Mutating a minibinder against a clostridial sigma-70 region 2 protein

The binder covered a mostly helical surface on an RNA polymerase sigma-70 region 2 domain-containing protein from Clostridia. One stretch mixed acidic and aromatic side chains, and another was largely hydrophobic with charged edges. All structures and outcomes here were computed predictions, with nothing measured at the bench.

Target: MTGAEYNSLLQKTSGKAHEMLFDEYYSYVRAIAFNRLHFFTNEDIEECISDIFAEVFFSLNDGNATGELKGYIGTIAKRKCIDCYRRLSRNADSSFSIDEENAPEISSGEDPAAESERSELRRILMECIKELGTPDSIIMIQKFYYNKNSQQISRLLSMKPSAVRMRCKRAADKLKEALAVRGIKEDAL

Starting binder, 64 residues: MKKEFKKMSPSSRKRFIKQIKRYKRYARLLKKLRKRGSDAADDIASILKFMRFEMRLFLYFASR

Predicted complex (target, then binder):
């Protein structure tokens, strides 16, 4: 994704812009951070990665991205890693974590096709929920998005908690079938 | 969440662990954005909320 593409997306749909940038560049930034900070704990490395992206989002907030974002993000990552290394070295004082686990997850979550599919899956999921119709669509949103229990939902919809549980079970089965018709299995979510 | 996790197939468990890792990445980022007062914080919070929704549904499907 270019700087101009990010700026355009940020103006139209800022949540999508932030999600796409973070998902697209996470593995790239993690590789830079791991290469420079592998003497420290995995938690220390993850903190540095989050600091890097917080700086990236802050610096690009005004739609000022230009050219190739990868080079810009890499420059910030390298500079922040120097700062993180100095800070961690002072705090650790000679104590380094032995870190055999793992770096292997570096390539995960960075697949551009996977990120695009996740956005499409989100759209399809919401469409399938809408197609359930009332009250079942409301029950699904209240239970799974708002984390309400059957008693809370029963008061909202003026029905018995047992009826809410029964409808939820049937609605979930219908939703699972609707997703399968569109080629989406439970493993894809 | 824990009981349903144990009932999952190996492939379903792997995918759910991947979702948890992604959730943790976003949660760390949100904490940093809030400390800076960044305008992006609300967007990341909304993404986290939707990830919780998806994870709750996935666990419910796996329990059936």
């Amino acid at each position: 994704m270019t700087g101009a593409e990010y700026n355009s997306l940020l103006q139209k749909t800022s949540g999508k812009a932030h999600e796409m940038l973070f998902d697209e560049y996470y593995s790239y930034v993690r590789a830079i951070a791991f290469n420079r900070l592998h003497f420290f704990t995995n938690e220390d490395i993850e903190e540095c990665i989050s600091d890097i992206f917080a700086e990236v989002f802050f610096s690009l907030n005004d739609g000022n991205a230009t050219g190739e974002l990868k080079g810009y993000i890499g420059t910030i990552a390298k500079r922040k890693c120097i700062d993180c290394y100095r800070r961690l070295s002072r705090n650790a004082d000679s104590s380094f974590s032995i870190d055999e686990e793992n770096a292997p997850e570096i390539s995960s979550g960075e697949d551009p096709a996977a990120e695009s599919e996740r956005s499409e899956l989100r759209r399809i999921l919401m469409e399938c929920i809408k197609e359930l119709g009332t009250p079942d669509s409301i029950i699904m949103i209240q239970k799974f998005y708002y984390n309400k229990n059957s008693q809370q939902i029963s008061r909202l919809l003026s029905m018995k908690p047992s009826a809410v549980r029964m409808r939820c079970k049937r609605a979930a089965d219908k939703l699972k079938e609707a997703l399968a018709v569109r080629g989406i299995k439970e493993d894809a979510l | 969440m824990k009981k349903e996790f144990k009932k999952m197939s190996p492939s379903s468990r792997k995918r759910f662990i991947k979702q948890i890792k992604r959730y943790k990445r976003y949660a760390r980022l949100l904490k940093k954005l809030r400390k800076r007062g960044s305008d992006a914080a609300d967007d990341i919070a909304s993404i986290l909320k939707f990830m919780r929704f998806e994870m709750r549904l996935f666990l419910y499907f796996a329990s059936r």

The binder's basic second helix lay mainly along the acidic stretch, while its third helix ran from target H18 to the region around target F144. Each mutant was built on the template, meaning the best design so far, and compared with it.

With R28K + D39Y + F53V, predicted binding dropped sharply. In the template, binder R28 had paired with target E43, D39 had hydrogen-bonded to target N61, and F53 had rested against target M126, I129, F144 and Y145. The mutant could not be placed reliably. Valine may have underfilled the hydrophobic site, though any of the three mutations could have been responsible.

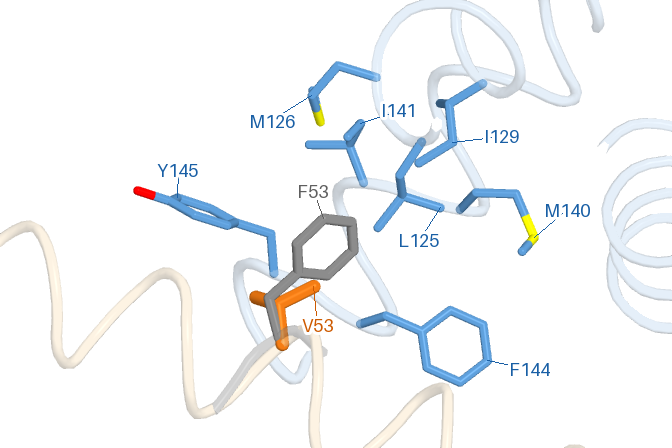
Binder F53→V overlaid on the template's pose, with the old side chain gray, the new one orange, and target residues including M126, I129, F144 and Y145 blue. In every panel, a dashed line is a polar contact in that particular model; the text counts only contacts that most of the models share.

For D43→E, the computed verdict was neutral, and the template stayed. In the third helix, glutamate preserved aspartate's hydrogen bonds to target S14 and H18 but lost the one to the target G15 backbone. The site seemed to accept either acid.

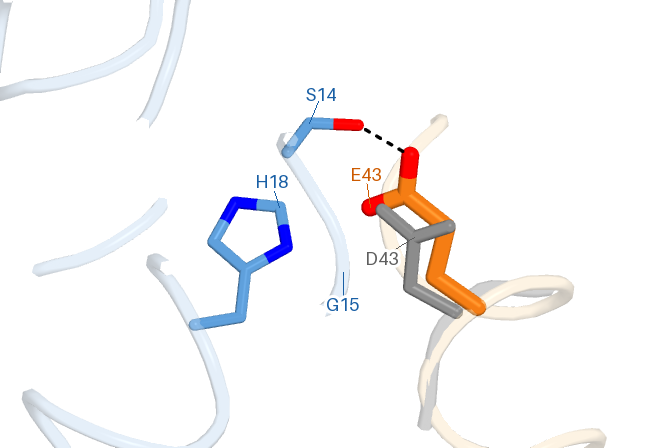
Binder D43→E beside target S14, G15 and H18.

What M8→L + L48→A did to modelled binding was strengthen it, and both were kept. Neither binder position, one in a loop and one in the third helix, touched the target steadily before or after. Binder F53 lost contact with target M126, so the contacts left the gain unexplained.

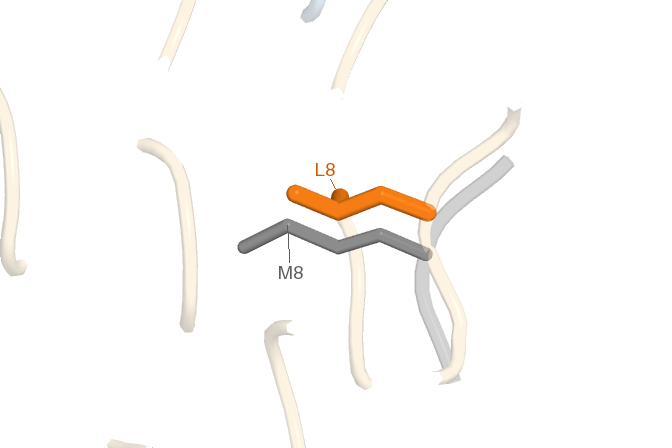
Binder M8→L, with no target residue near enough to draw.

Carrying R25→K + R36→A, the complex was predicted to be less stable than the template. In the second helix, lysine kept arginine's packing against target F22 and Y26. Alanine gave up contact with target A54 and a salt bridge to target E55, probably the costlier change.

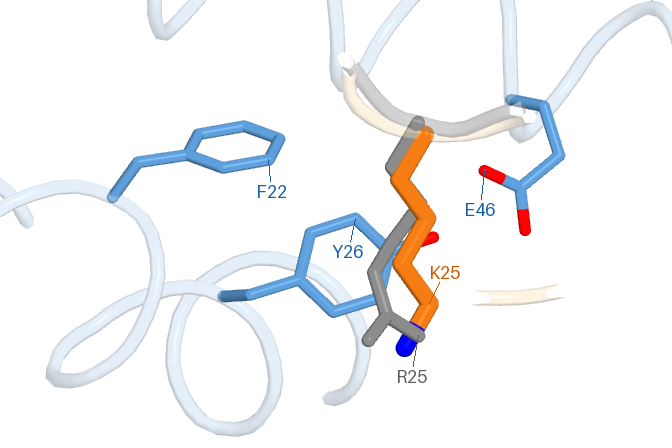
Binder R25→K beside target F22, Y26 and E46.

When R25→V + L57→M was tried, predicted binding fell steeply, leaving no dependable placement. Binder R25 had lain against target F22 and Y26, and L57, in the third helix, against target L125, F144 and L175. Short, branched valine may have missed the rings, though methionine could also have fitted poorly.

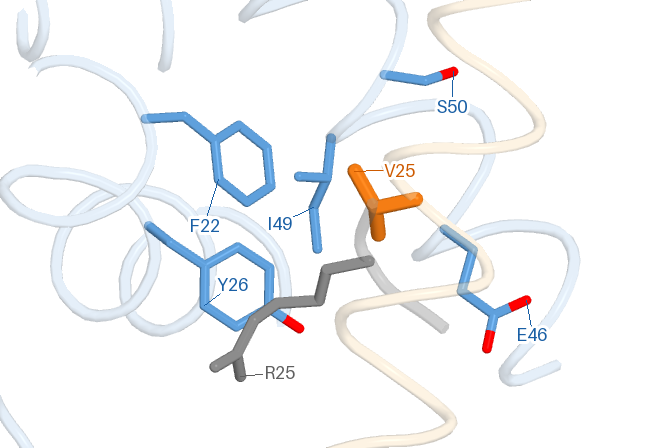
Binder R25→V near target F22, Y26 and E46.

The computed verdict on R15→K + D43→R was a loss. Binder K15, in the second helix, traded arginine's hydrogen bonds to the target backbone for a salt bridge with target D187. Binder R43 lost aspartate's hold on target S14, G15 and H18. Since glutamate had been tolerated, that site likely preferred an acidic hydrogen-bond acceptor.

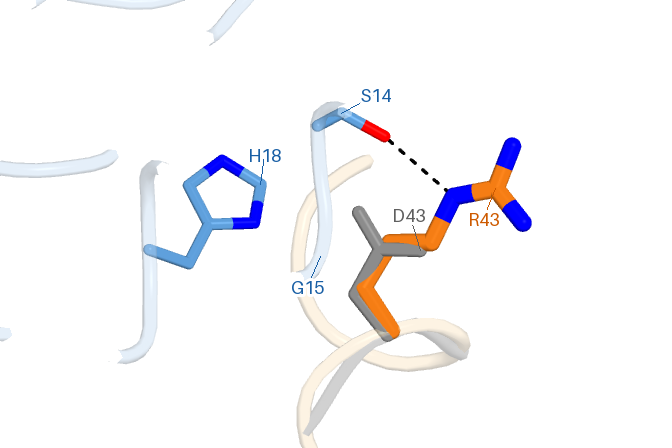
Binder D43→R with target S14, G15 and H18.

The effect of R28→Y + L33→M was to weaken predicted binding greatly, and the binder's position became uncertain. From the second helix, R28 had paired with target E46 in this template, and L33 had touched target A54 and F57. Losing a positive charge beside acids plausibly hurt, but neither mutation was tested alone.

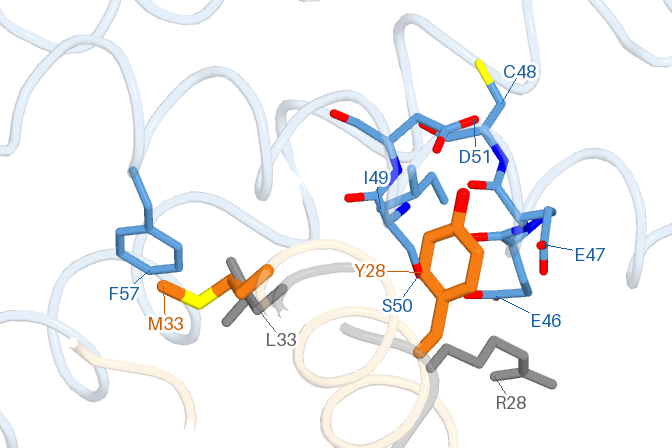
Binder R28→Y + L33→M overlaid on the template's pose, near target E46, E47, S50 and F57.

With R25→P, the modelled complex appeared far less stable than the template and had no convincing arrangement. Proline removed the long side chain that had leaned on target F22 and Y26. Lacking a backbone amide hydrogen, it may also have disrupted the second helix.

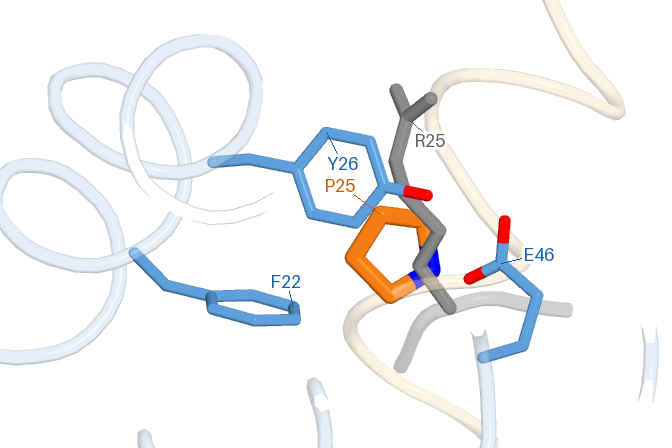
Binder R25→P overlaid on the template's pose, near target F22, Y26 and E46.

On trying D39→L + S46→T, predicted binding dropped heavily, with no trustworthy pose. Binder D39, in the loop between the interface helices, had hydrogen-bonded to target N61, while binder S46 had only grazed target Y145. Leucine's side chain could not form that bond, though threonine might also have unsettled the third helix.

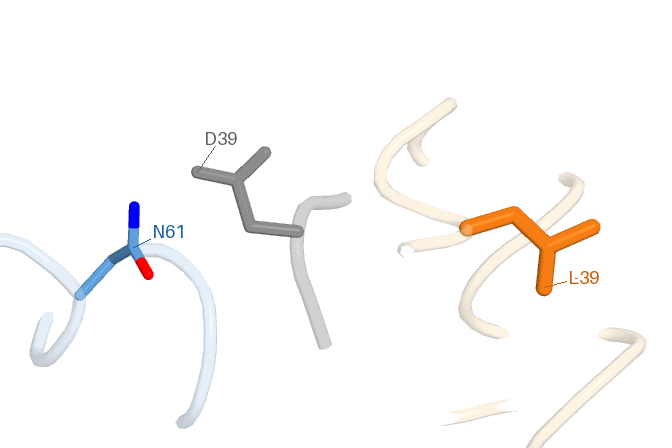
Binder D39→L overlaid on the template's pose, beside target N61.

For R28→P + L33→H + F50→Y, the computed verdict was a large loss, and the new contacts could not be determined. Proline removed the charge facing target E46, and histidine brought polarity toward target A54 and F57. Tyrosine added a hydroxyl where binder F50 had met target R122, L125 and M126. Each could have contributed.

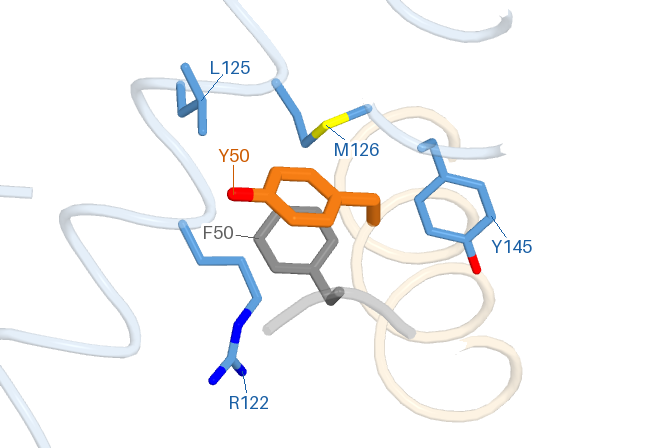
Binder F50→Y overlaid on the template's pose, near target R122, L125, M126 and Y145.

What F58→Q did was strengthen predicted binding, and it entered the template. In the third helix, phenylalanine had pressed against target E186 and D187. Glutamine only brushed them, and binder S12 gained a hydrogen bond to target D187. A polar side chain probably suited this acidic edge better.

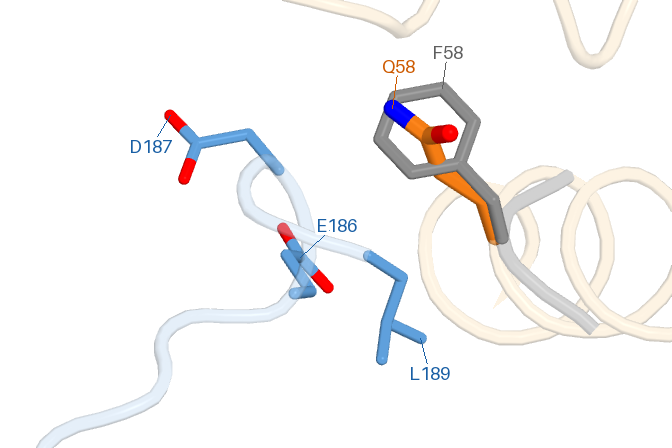
Binder F58→Q beside target E186, D187 and L189.

Carrying R15→K + Q19→A + E54→Q, the modelled complex appeared more stable, and all three were kept. Binder K15 formed a salt bridge with target D187 in place of a backbone hydrogen bond, while A19 gave up glutamine's bond to the target L189 backbone. Binder position 54 still only skimmed target L125, and Q58 settled against target D187. Credit could not be assigned, especially as R15→K had also appeared in a losing mutant.

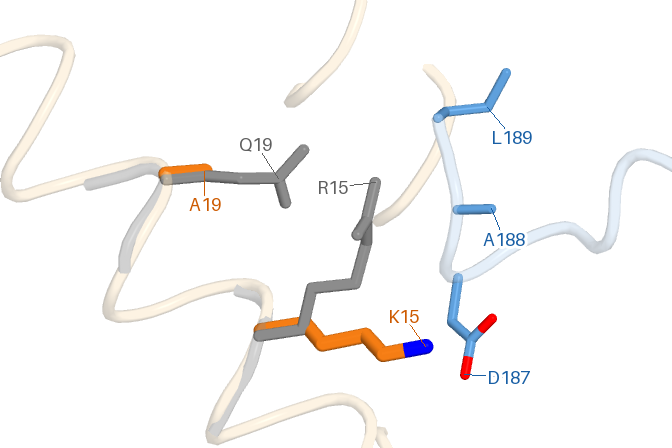
Binder R15→K + Q19→A near target D187, A188 and L189.

When S11→A + Y26→L was tried, predicted binding fell sharply. Binder S11 had scarcely reached target D187, but binder Y26, also in the second helix, had contacted target F22 and hydrogen-bonded to target D23. Neither replacement held a steady contact, and binder R28 lost its bridge to target E46. The missing ring and hydroxyl seemed the likelier cause.

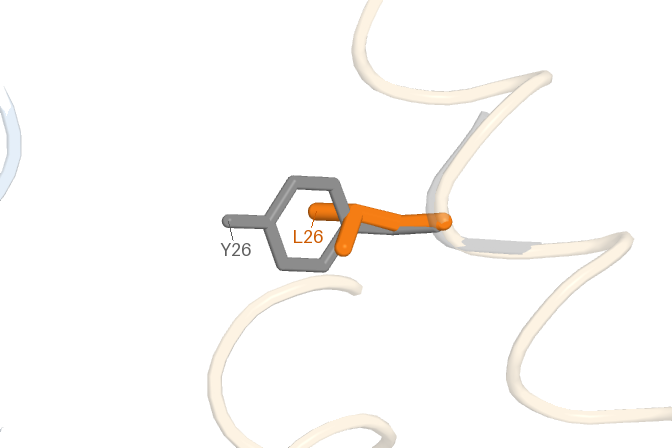
Binder Y26→L, with the template overlaid on the new pose and no target residue near enough to draw.

The computed verdict on F53→W was a severe loss, with no reliable binding mode. Binder F53 had nestled among target L125, M126, I129, F144 and Y145. Tryptophan was presumably too bulky for that pocket.

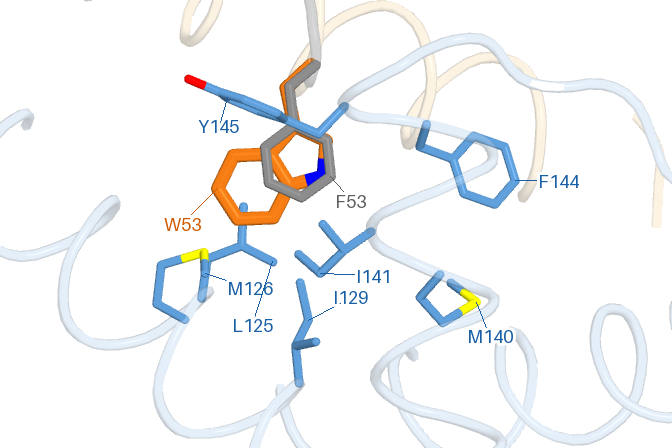
Binder F53→W overlaid on the template's pose, among target L125, M126, I129, F144 and Y145.

The effect of K21→R + Y26→H was to weaken predicted binding. Binder position 21 made no steady contact either way. Histidine lost tyrosine's contacts with target F22 and D23 and merely grazed target E110. The binder shifted, and its R22 lost salt bridges to target E19 and D23, suggesting that tyrosine had helped position the helix.

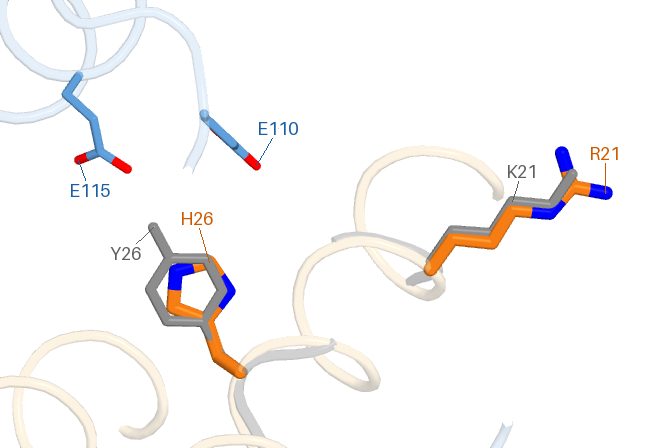
Binder K21→R + Y26→H near target E110 and E115, with the template overlaid on the new pose.

The best design carried M8→L + R15→K + Q19→A + L48→A + E54→Q + F58→Q. It was predicted to bind far better than the start, with a confidently modelled interface.

Final binder: MKKEFKKLSPSSRKKFIKAIKRYKRYARLLKKLRKRGSDAADDIASIAKFMRFQMRLQLYFASR

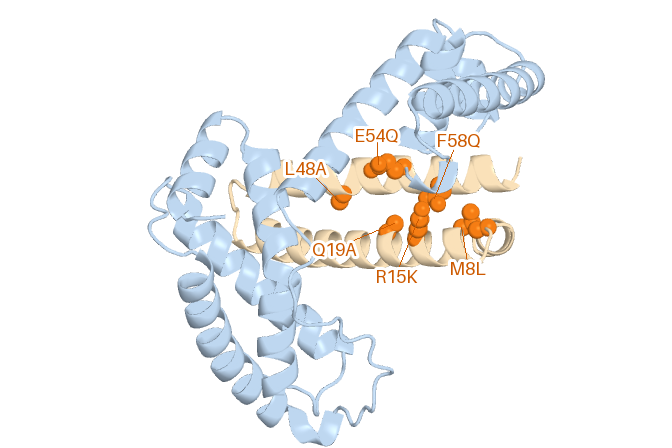
The final complex, with the target pale blue, the binder pale orange and the mutated side chains as orange spheres.

The predictions favored a second helix with binder R22, R28, K32 and R36 facing target acids, a long side chain at 25, and tyrosine at 26. They also favored aspartate at binder position 39, an acid at 43, and phenylalanine at 53 for the pocket beside target F144. Binder L29, L33, F50, L57 and F61 supplied further hydrophobic packing, while polar Q58 suited the acidic edge at target D187. Several of these preferences rested on combined mutations and remained tentative. The changes to avoid were proline in the second helix, loss of its salt bridges or tyrosine, charge reversal at binder 43, and a larger ring at binder 53.